Student: The target is large ribosomal subunit protein uL11A: MPPKFDPNEVKTIFMRAVGGEVAGGSTLAPKIGPLGLSPKKVGEDIAKATKDWKGLRVTVKLTIQNRQAAVSVVPSASALVIKALKEPARDRKKDKNVAHSGNVSLDEIIEVARTMRFKSLAKELSGTVKEILGTAFSVGCTVDGKNPHDVQKEIDNGEIEIPQE

The starting binder is this miniprotein: SRRYRLRVLERFIRRMREYGGRFYGSREYLRLVAEMLLEDELASVDELFEIAYDQAEDDGNRDMMRFLREFMREVRRERRRR

Predicted starting complex, target first:
Amino acid sequence: MPPKFDPNEVKTIFMRAVGGEVAGGSTLAPKIGPLGLSPKKVGEDIAKATKDWKGLRVTVKLTIQNRQAAVSVVPSASALVIKALKEPARDRKKDKNVAHSGNVSLDEIIEVARTMRFKSLAKELSGTVKEILGTAFSVGCTVDGKNPHDVQKEIDNGEIEIPQE
Amino acid sequence: SRRYRLRVLERFIRRMREYGGRFYGSREYLRLVAEMLLEDELASVDELFEIAYDQAEDDGNRDMMRFLREFMREVRRERRRR
């Protein structure tokens, strides 16, 4: 058995990617070339894995085992809220500090909460929804035309009912 | 080193507990940073925190940007004292 190569060994790499874009070789090659992977192939796999995130910067996780890489998107509440805003693609070179604005429906917030449910420590979906509303506040958008903190209060007061599931 | 990464993670957890009731998203970023520090042994601590900061910047999360910047100042200051 070769001592330098363990087919069961897993290596993990995190990186930022632009959804749907083939990752640039200059960033990718130094990280994965030494592991025996094709930067071109992995860059294409990243683009495929991030196609639903076109135009958004997202964090991806490369799981490397036995000279093969699996690509996954690390779930992000803020990226999901921004995706729900349906903003046009930005020129990253010119617009590095763009604050988000706009409005998301409460129904869209609930769908984000369902997507993030497995990472939430909240007992009920309403708790996860309040977490996502906090994210919406940090992003800088409104929810149903209201400050997200006001929507949180309406949930706490029972003025808005959130499905249990 | 793995021991160093664990010390940085322990400090990050402590700082998040002290500050985390002040802004939203803190639990998501705690999980992200913990996952990266525990799993990506190829990147430096600085590189991993740059990923977290970059995500906060792209999302417009000014509270998290300030927190991450201040935290890394502490880490770098302690590193220089060796």
């Amino acid at each position: 058995m070769p001592p330098k190569f363990d087919p069961n060994e897993v290596k993990t790499i995190f990186m930022r990617a632009v959804g749907g874009e083939v990752a640039g070789g200059s960033t990718l090659a130094p990280k994965i070339g030494p592991l025996g992977l094709s930067p071109k192939k992995v860059g294409e796999d990243i683009a495929k894995a991030t196609k639903d995130w076109k135009g958004l910067r997202v964090t991806v996780k490369l799981t490397i085992q036995n000279r093969q890489a699996a690509v996954s998107v690390v779930p992000s509440a803020s990226a999901l809220v921004i995706k729900a805003l349906k903003e046009p693609a930005r020129d990253r070179k010119k617009d590095k500090n763009v604050a988000h604005s706009g409005n998301v429906s409460l129904d869209e917030i609930i769908e984000v909460a369902r997507t993030m449910r497995f990472k939430s420590l909240a007992k009920e979906l309403s708790g996860t929804v309040k977490e996502i509303l906090g994210t919406a506040f940090s992003v800088g958008c409104t929810v149903d035309g209201k400050n997200p903190h006001d929507v949180q209060k309406e949930i706490d007061n029972g003025e808005i009912e959130i499905p249990q599931e | 080193s793995r021991r160093y990464r664990l010390r940085v993670l322990e400090r990050f957890i402590r700082r998040m507990r002290e500050y985390g009731g002040r802004f939203y998203g803190s639990r998501e970023y705690l999980r992200l940073v913990a996952e990266m520090l525990l799993e990506d042994e190829l990147a430096s601590v600085d590189e991993l925190f740059e990923i977290a900061y970059d995500q906060a910047e792209d999302d417009g999360n000014r509270d998290m940007m300030r927190f991450l910047r201040e935290f890394m100042r502490e880490v770098r200051r302690e590193r220089r004292r060796r």

All structures and binding effects here are computed estimates, and none has been checked by experiment.

Would swapping the binder's glutamate 41 to tyrosine and aspartate 58 to serine hurt its hold on the target?

Tutor: Yes, it's predicted to hurt badly. The variant has no reliable placement on the target. In the starting design, our baseline, Glu41 only grazes target Thr12, but Asp58 forms salt bridges with target Arg16, Arg57 and Arg92. Losing that charge is the likelier cause, though the swaps aren't tested separately.

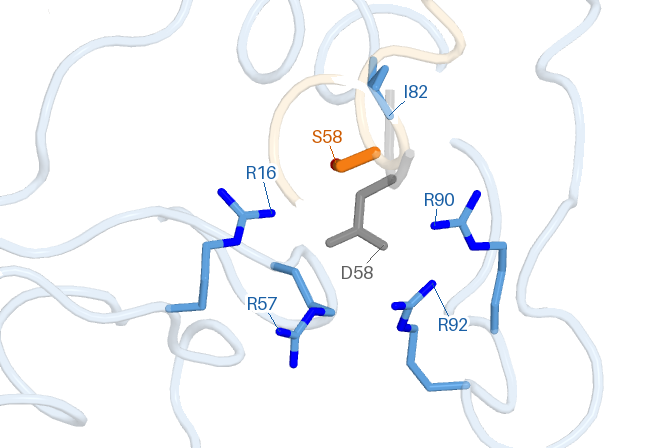
Aspartate 58 to serine, overlaid on the earlier pose near target Arg16, Arg57 and Arg92, with the old side chain gray, the new one orange and target residues blue. Here and below, any dashes link polar atoms that lie close in one sampled model; the discussion ignores those that don't recur across predictions.

Student: Claim: leucine 32 to methionine, glutamate 39 to leucine and aspartate 58 to isoleucine make a better predicted binder. Agree or disagree?

Tutor: Disagree; predicted binding is far worse. On binder helix 2, Met32 settles against target Thr59, but Leu39 cannot keep the salt bridge to target Lys61. On helix 3, Ile58 touches target Arg57 without pairing with any arginine. Greasy side chains seem poor substitutes beside these charges.

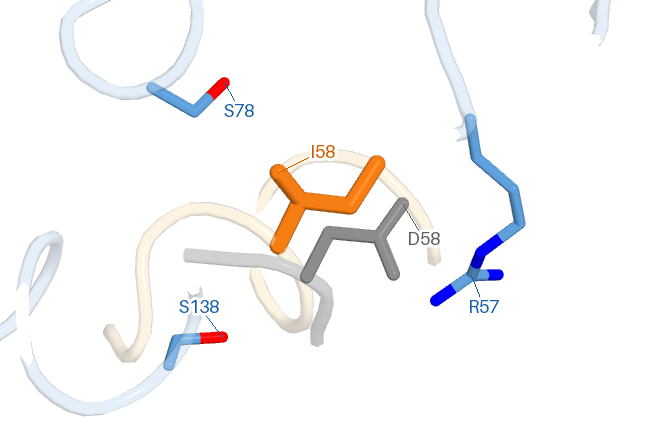
Aspartate 58 to isoleucine near target Arg57, with the old binder overlaid on the new pose.

Student: Is weaker binding predicted for glutamate 39 to glutamine, aspartate 58 to asparagine and aspartate 59 to valine?

Tutor: Yes, weaker binding is expected. The binder's Gln39 hydrogen-bonds to target Lys61, and Asn58 to the backbone of target Arg57, but their salt bridges are gone. Val59 loses a hydrogen bond to target Ser78. Similar shape apparently doesn't make up for lost charge.

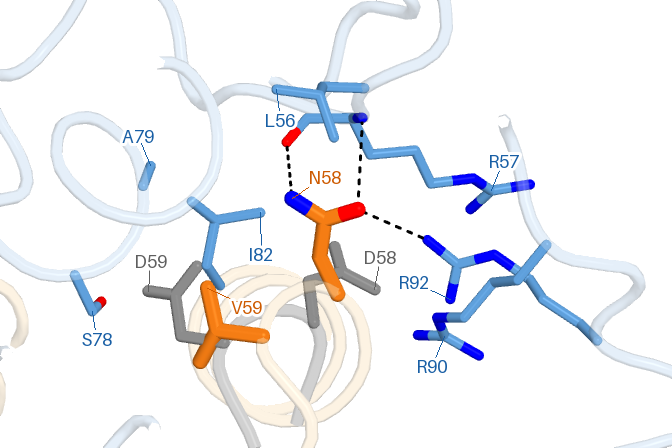
Aspartate 58 to asparagine and aspartate 59 to valine, near target Arg57, Ser78 and Ile82.

Student: Do methionine 36 to glutamine, aspartate 40 to proline and aspartate 54 to glutamate raise, lower or preserve predicted binding?

Tutor: They lower it sharply in the prediction, and the pose shifts. The binder's Gln36 still meets target Phe14, and Glu54 gains a salt bridge to target Arg16. But Asp40, in a loop, lay along target Thr12 to Phe14 and hydrogen-bonded to Phe14's backbone. Proline keeps none of that, which may explain the drop.

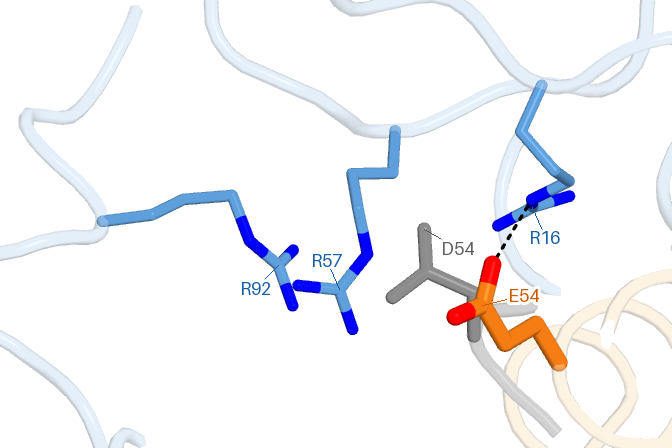
Aspartate 54 to glutamate beside target Arg16, Arg57 and Arg92.

Student: With arginine 27 to leucine and glutamate 28 to valine, does the binder hold on any differently?

Tutor: Yes, it's predicted to lose some hold. On helix 2, Arg27 paired with target Glu131, while Glu28 hydrogen-bonded to target Ser76 and the Ala77 backbone. In a shifted pose, Leu27 rests against target Arg117 and Lys119, and Val28 against Met116, with those polar links gone.

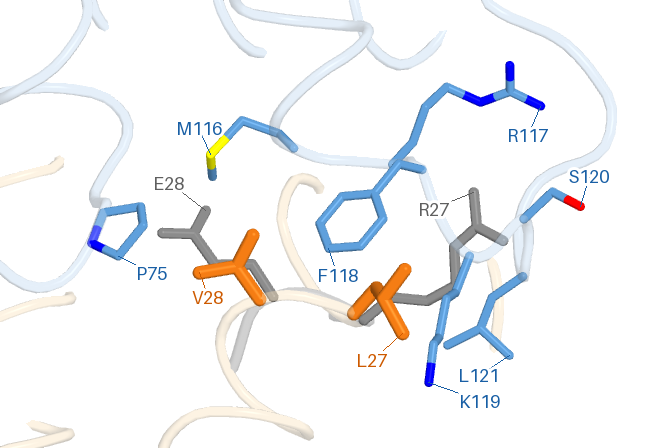
Arginine 27 to leucine and glutamate 28 to valine near target Met116, Arg117 and Lys119, with the old binder overlaid on the new pose.

Student: Could isoleucine 51 to leucine, tyrosine 53 to tryptophan and glutamine 55 to leucine give a tighter modeled hold?

Tutor: No, a looser hold is predicted. On helix 3, Leu51 keeps its contact with target Phe14 and Arg16, and position 53 stays off the target. The probable cost is Leu55, which cannot make glutamine's hydrogen bonds to target Arg16, Thr59 and Ser76.

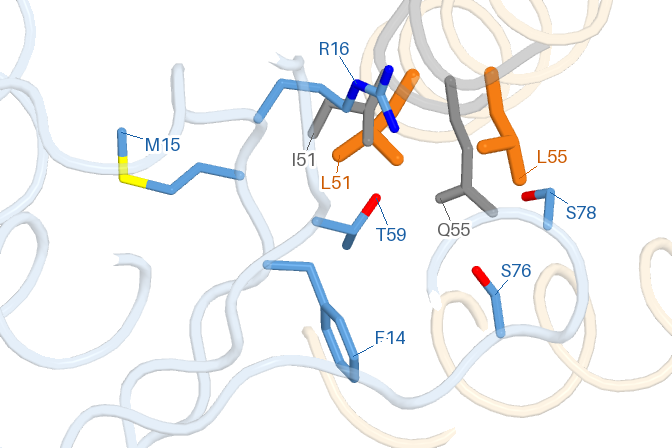
Isoleucine 51 to leucine and glutamine 55 to leucine, near target Phe14, Arg16, Thr59 and Ser76.

Student: Would glutamate 28 to lysine and glutamate 35 to isoleucine hurt?

Tutor: Yes, they're predicted to hurt a lot. The binder's Lys28 loses the hydrogen bonds at target Ser76 and Ala77, perhaps because lysine can donate but not accept them. Ile35 stays against target Phe14 but gives up the salt bridge to Lys61. Either loss could matter.

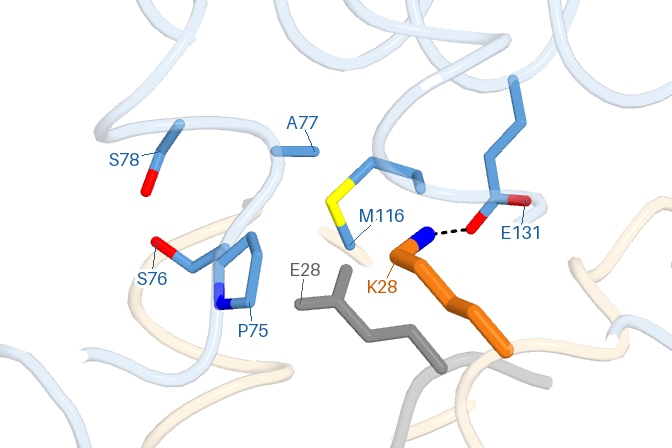
Glutamate 28 to lysine beside target Ser76 and Ala77.

Student: Claim: glutamate 28 to valine with aspartate 54 to serine beats the baseline. Agree?

Tutor: Disagree; it's predicted to bind worse. The binder's Ser54 gains hydrogen bonds to target Arg16 and Arg57, yet Val28 again trades its hydrogen bonds for contact with target Met116. That recurring loss points toward position 28.

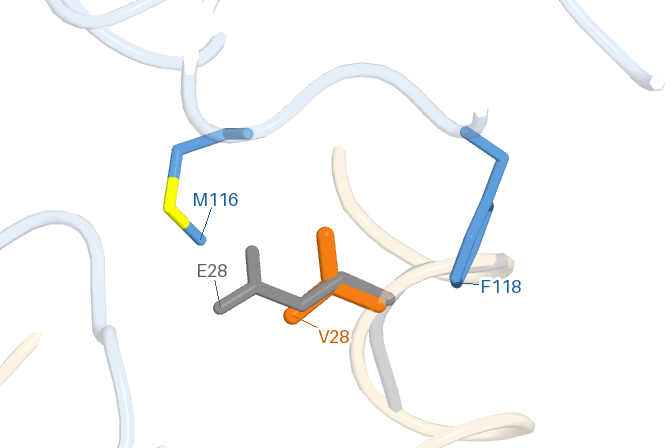
Glutamate 28 to valine near target Met116 and Phe118, with the old binder overlaid on the new pose.

Student: Is weaker binding predicted for tyrosine 24 to arginine, glutamate 57 to arginine and glycine 60 to arginine?

Tutor: No, comparable binding is expected. In a binder loop, Tyr24 lay against target Gly134, His149 and Gln152. Arg24 keeps Gly134 and hydrogen-bonds to Thr135 and Ser138 in place of Gln152. Binder positions 57 and 60 scarcely engage the target before or after, and the baseline stands.

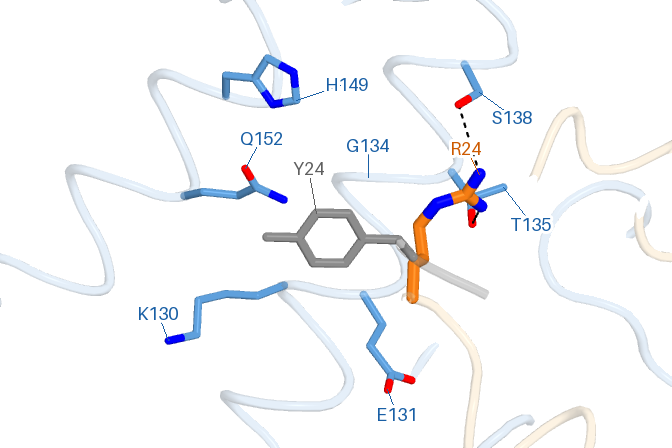
Tyrosine 24 to arginine among target Gly134, Thr135, Ser138, His149 and Gln152.

Student: Do tyrosine 24 to arginine and arginine 27 to glycine raise, lower or preserve predicted binding?

Tutor: They raise predicted binding, and both enter the baseline. The binder's Arg24 again bonds to target Thr135 and Ser138. Gly27 gives up the salt bridge to target Glu131, but neighboring Glu28 gains a backbone-to-backbone hydrogen bond with target Lys119. Removing a bulky side chain may let helix 2 nestle closer, though neither swap is tested alone.

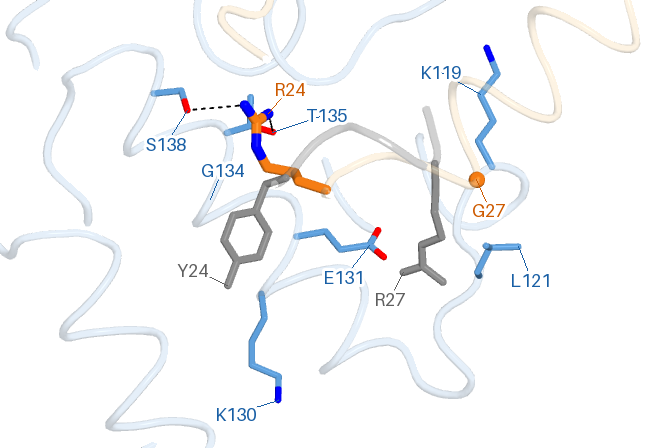
Tyrosine 24 to arginine and arginine 27 to glycine, near target Lys119, Glu131, Thr135 and Ser138.

Student: If we swap arginine 24 to serine, arginine 31 to glutamate and aspartate 58 to asparagine, does the hold change?

Tutor: Yes, the modeled hold weakens. The binder's short Ser24 bonds to target Gly134's backbone but loses Thr135 and Ser138. Glu31 hardly meets target Lys119, despite their opposite charges. Asn58 again forfeits its salt bridges, and new ones from binder Asp54 apparently don't compensate.

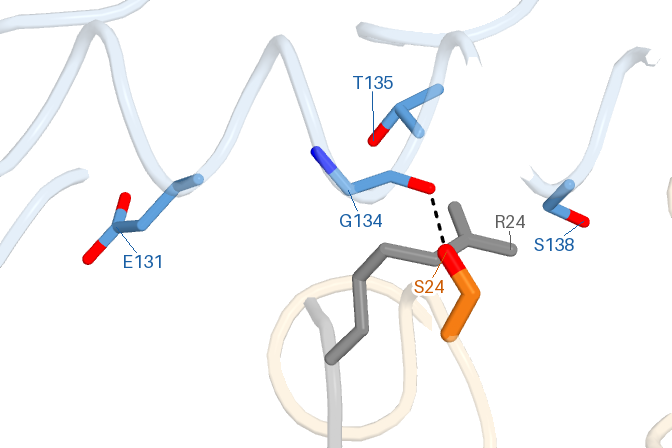
Arginine 24 to serine near target Gly134, Thr135 and Ser138.

Student: Could glutamate 39 to tyrosine and glutamine 55 to serine tighten the modeled hold?

Tutor: No, the predicted hold stays similar, so the baseline stays too. The binder's Tyr39 still leans on target Thr12 without the Lys61 salt bridge, and Ser55 loses the hydrogen bond to target Thr59. Neither link appears essential here, which suggests Glu39 wasn't the main problem in earlier rounds.

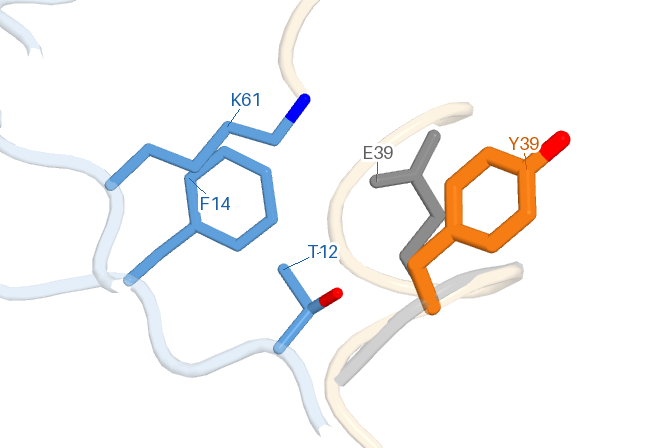
Glutamate 39 to tyrosine beside target Thr12, Phe14 and Lys61.

Student: Would aspartate 40 to glutamine, leucine 42 to isoleucine and glutamine 55 to histidine hurt?

Tutor: Yes, they're predicted to hurt. Yet the binder's Gln40 keeps the bond to target Phe14's backbone, Ile42 still touches target Ile13, and His55 still bonds to target Thr59. The contacts don't explain this one.

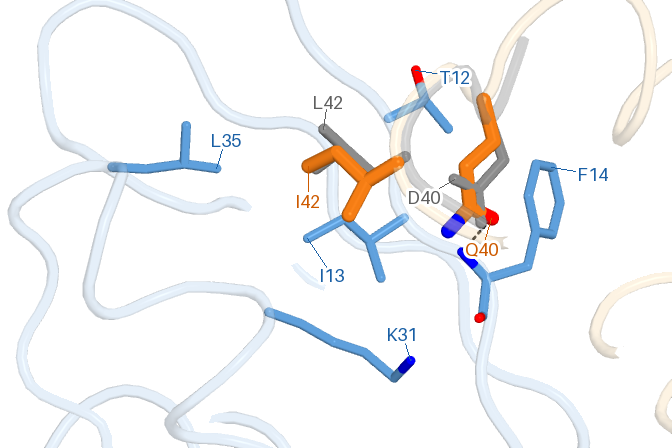
Aspartate 40 to glutamine and leucine 42 to isoleucine, beside target Thr12, Ile13 and Phe14.

Student: Claim: glycine 25 to asparagine, arginine 31 to histidine and glutamine 55 to glutamate improve on the baseline. Agree?

Tutor: Agree, predicted binding is better, and all three carry forward. The binder's Asn25 hydrogen-bonds to target Thr135, where glycine made no lasting contact. His31 touches target Phe118 as well as Lys119. Glu55 keeps the bond to target Thr59 and adds a salt bridge to Arg16, while binder Glu57 now pairs with target Arg57. Any of these could contribute.

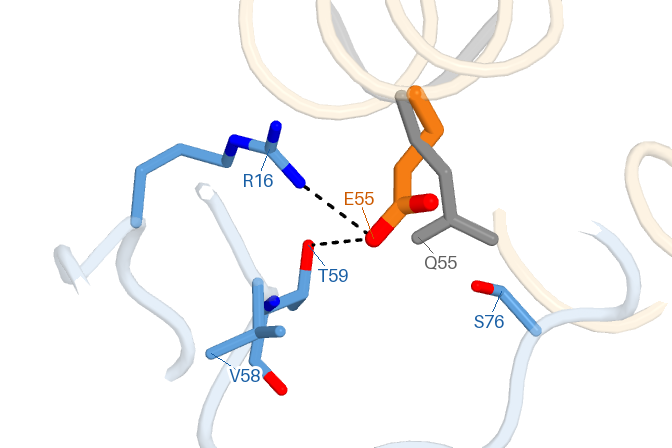
Glutamine 55 to glutamate near target Arg16, Thr59 and Ser76.

Student: Is weaker binding predicted for glutamate 55 to glutamine and glycine 60 to arginine?

Tutor: Yes, much weaker binding is expected. The binder's Gln55 still bonds to target Thr59 but loses Arg16, and the salt bridge to target Arg57 from binder Glu57 disappears. Arg60 gains a bond to target Val98's backbone. Both swaps make the binder more positive near the target's arginines, a plausible cause.

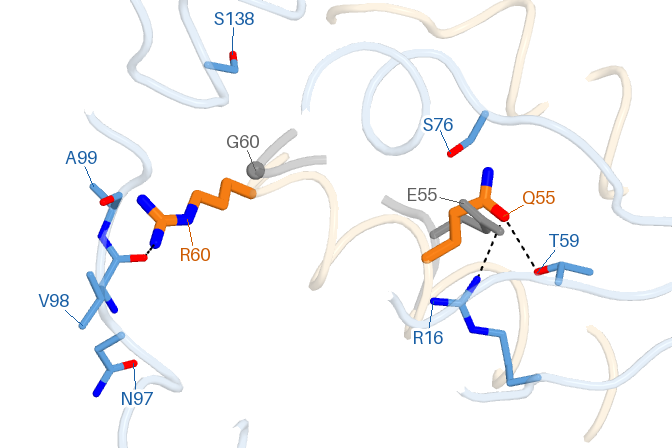
Glutamate 55 to glutamine and glycine 60 to arginine, near target Arg16, Thr59 and Val98.

Student: Do arginine 24 to asparagine, glutamate 28 to methionine and glutamate 55 to methionine raise, lower or preserve predicted binding?

Tutor: They lower predicted binding. The binder's Asn24 bonds to target Glu131's backbone instead of Thr135 and Ser138. Met28 keeps the backbone link to target Lys119 but loses the bond to Ala77. Met55 merely touches target Ser76, with no salt bridge or hydrogen bond.

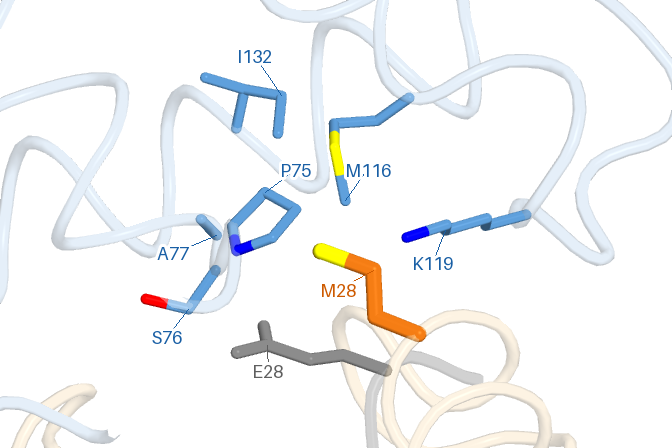
Glutamate 28 to methionine near target Ser76, Ala77, Met116 and Lys119.

Student: Which design comes out best, and what does this target want?

Tutor: The best predicted binder carries Arg24, Asn25, Gly27, His31 and Glu55, and has a confidently modeled interface: SRRYRLRVLERFIRRMREYGGRFRNSGEYLHLVAEMLLEDELASVDELFEIAYDEAEDDGNRDMMRFLREFMREVRRERRRR

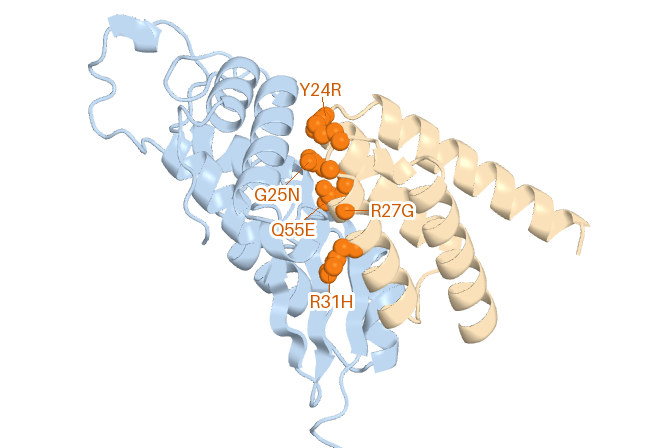
The final complex, with the target pale blue, the binder pale orange and side chains that differ from the start as orange spheres.

Tutor: Above all, the predictions favor acidic side chains on binder helix 3, facing target Arg16 and Arg57. Asp58 and Glu55 look central, supported by Asp54 and Glu57. On helix 2, they favor Glu28 bonding to target Ala77's backbone and Glu35 pairing with target Lys61, while position 39 seems more tolerant.

Around target Ile13 and Phe14, the favored design uses hydrophobic Met36, Leu42 and Ile51, with Asp40 bonding to the target's backbone. Toward target Thr135 and Ser138, it uses hydrogen-bonding Arg24 and Asn25, and near Lys119, a tiny Gly27 and a histidine ring at 31.

The predictions argue against removing the charge at binder position 58, hydrophobic residues at 28 or 55, lysine at 28, proline at 40, and serine or asparagine at 24. Since every round combines swaps, these preferences remain inferences.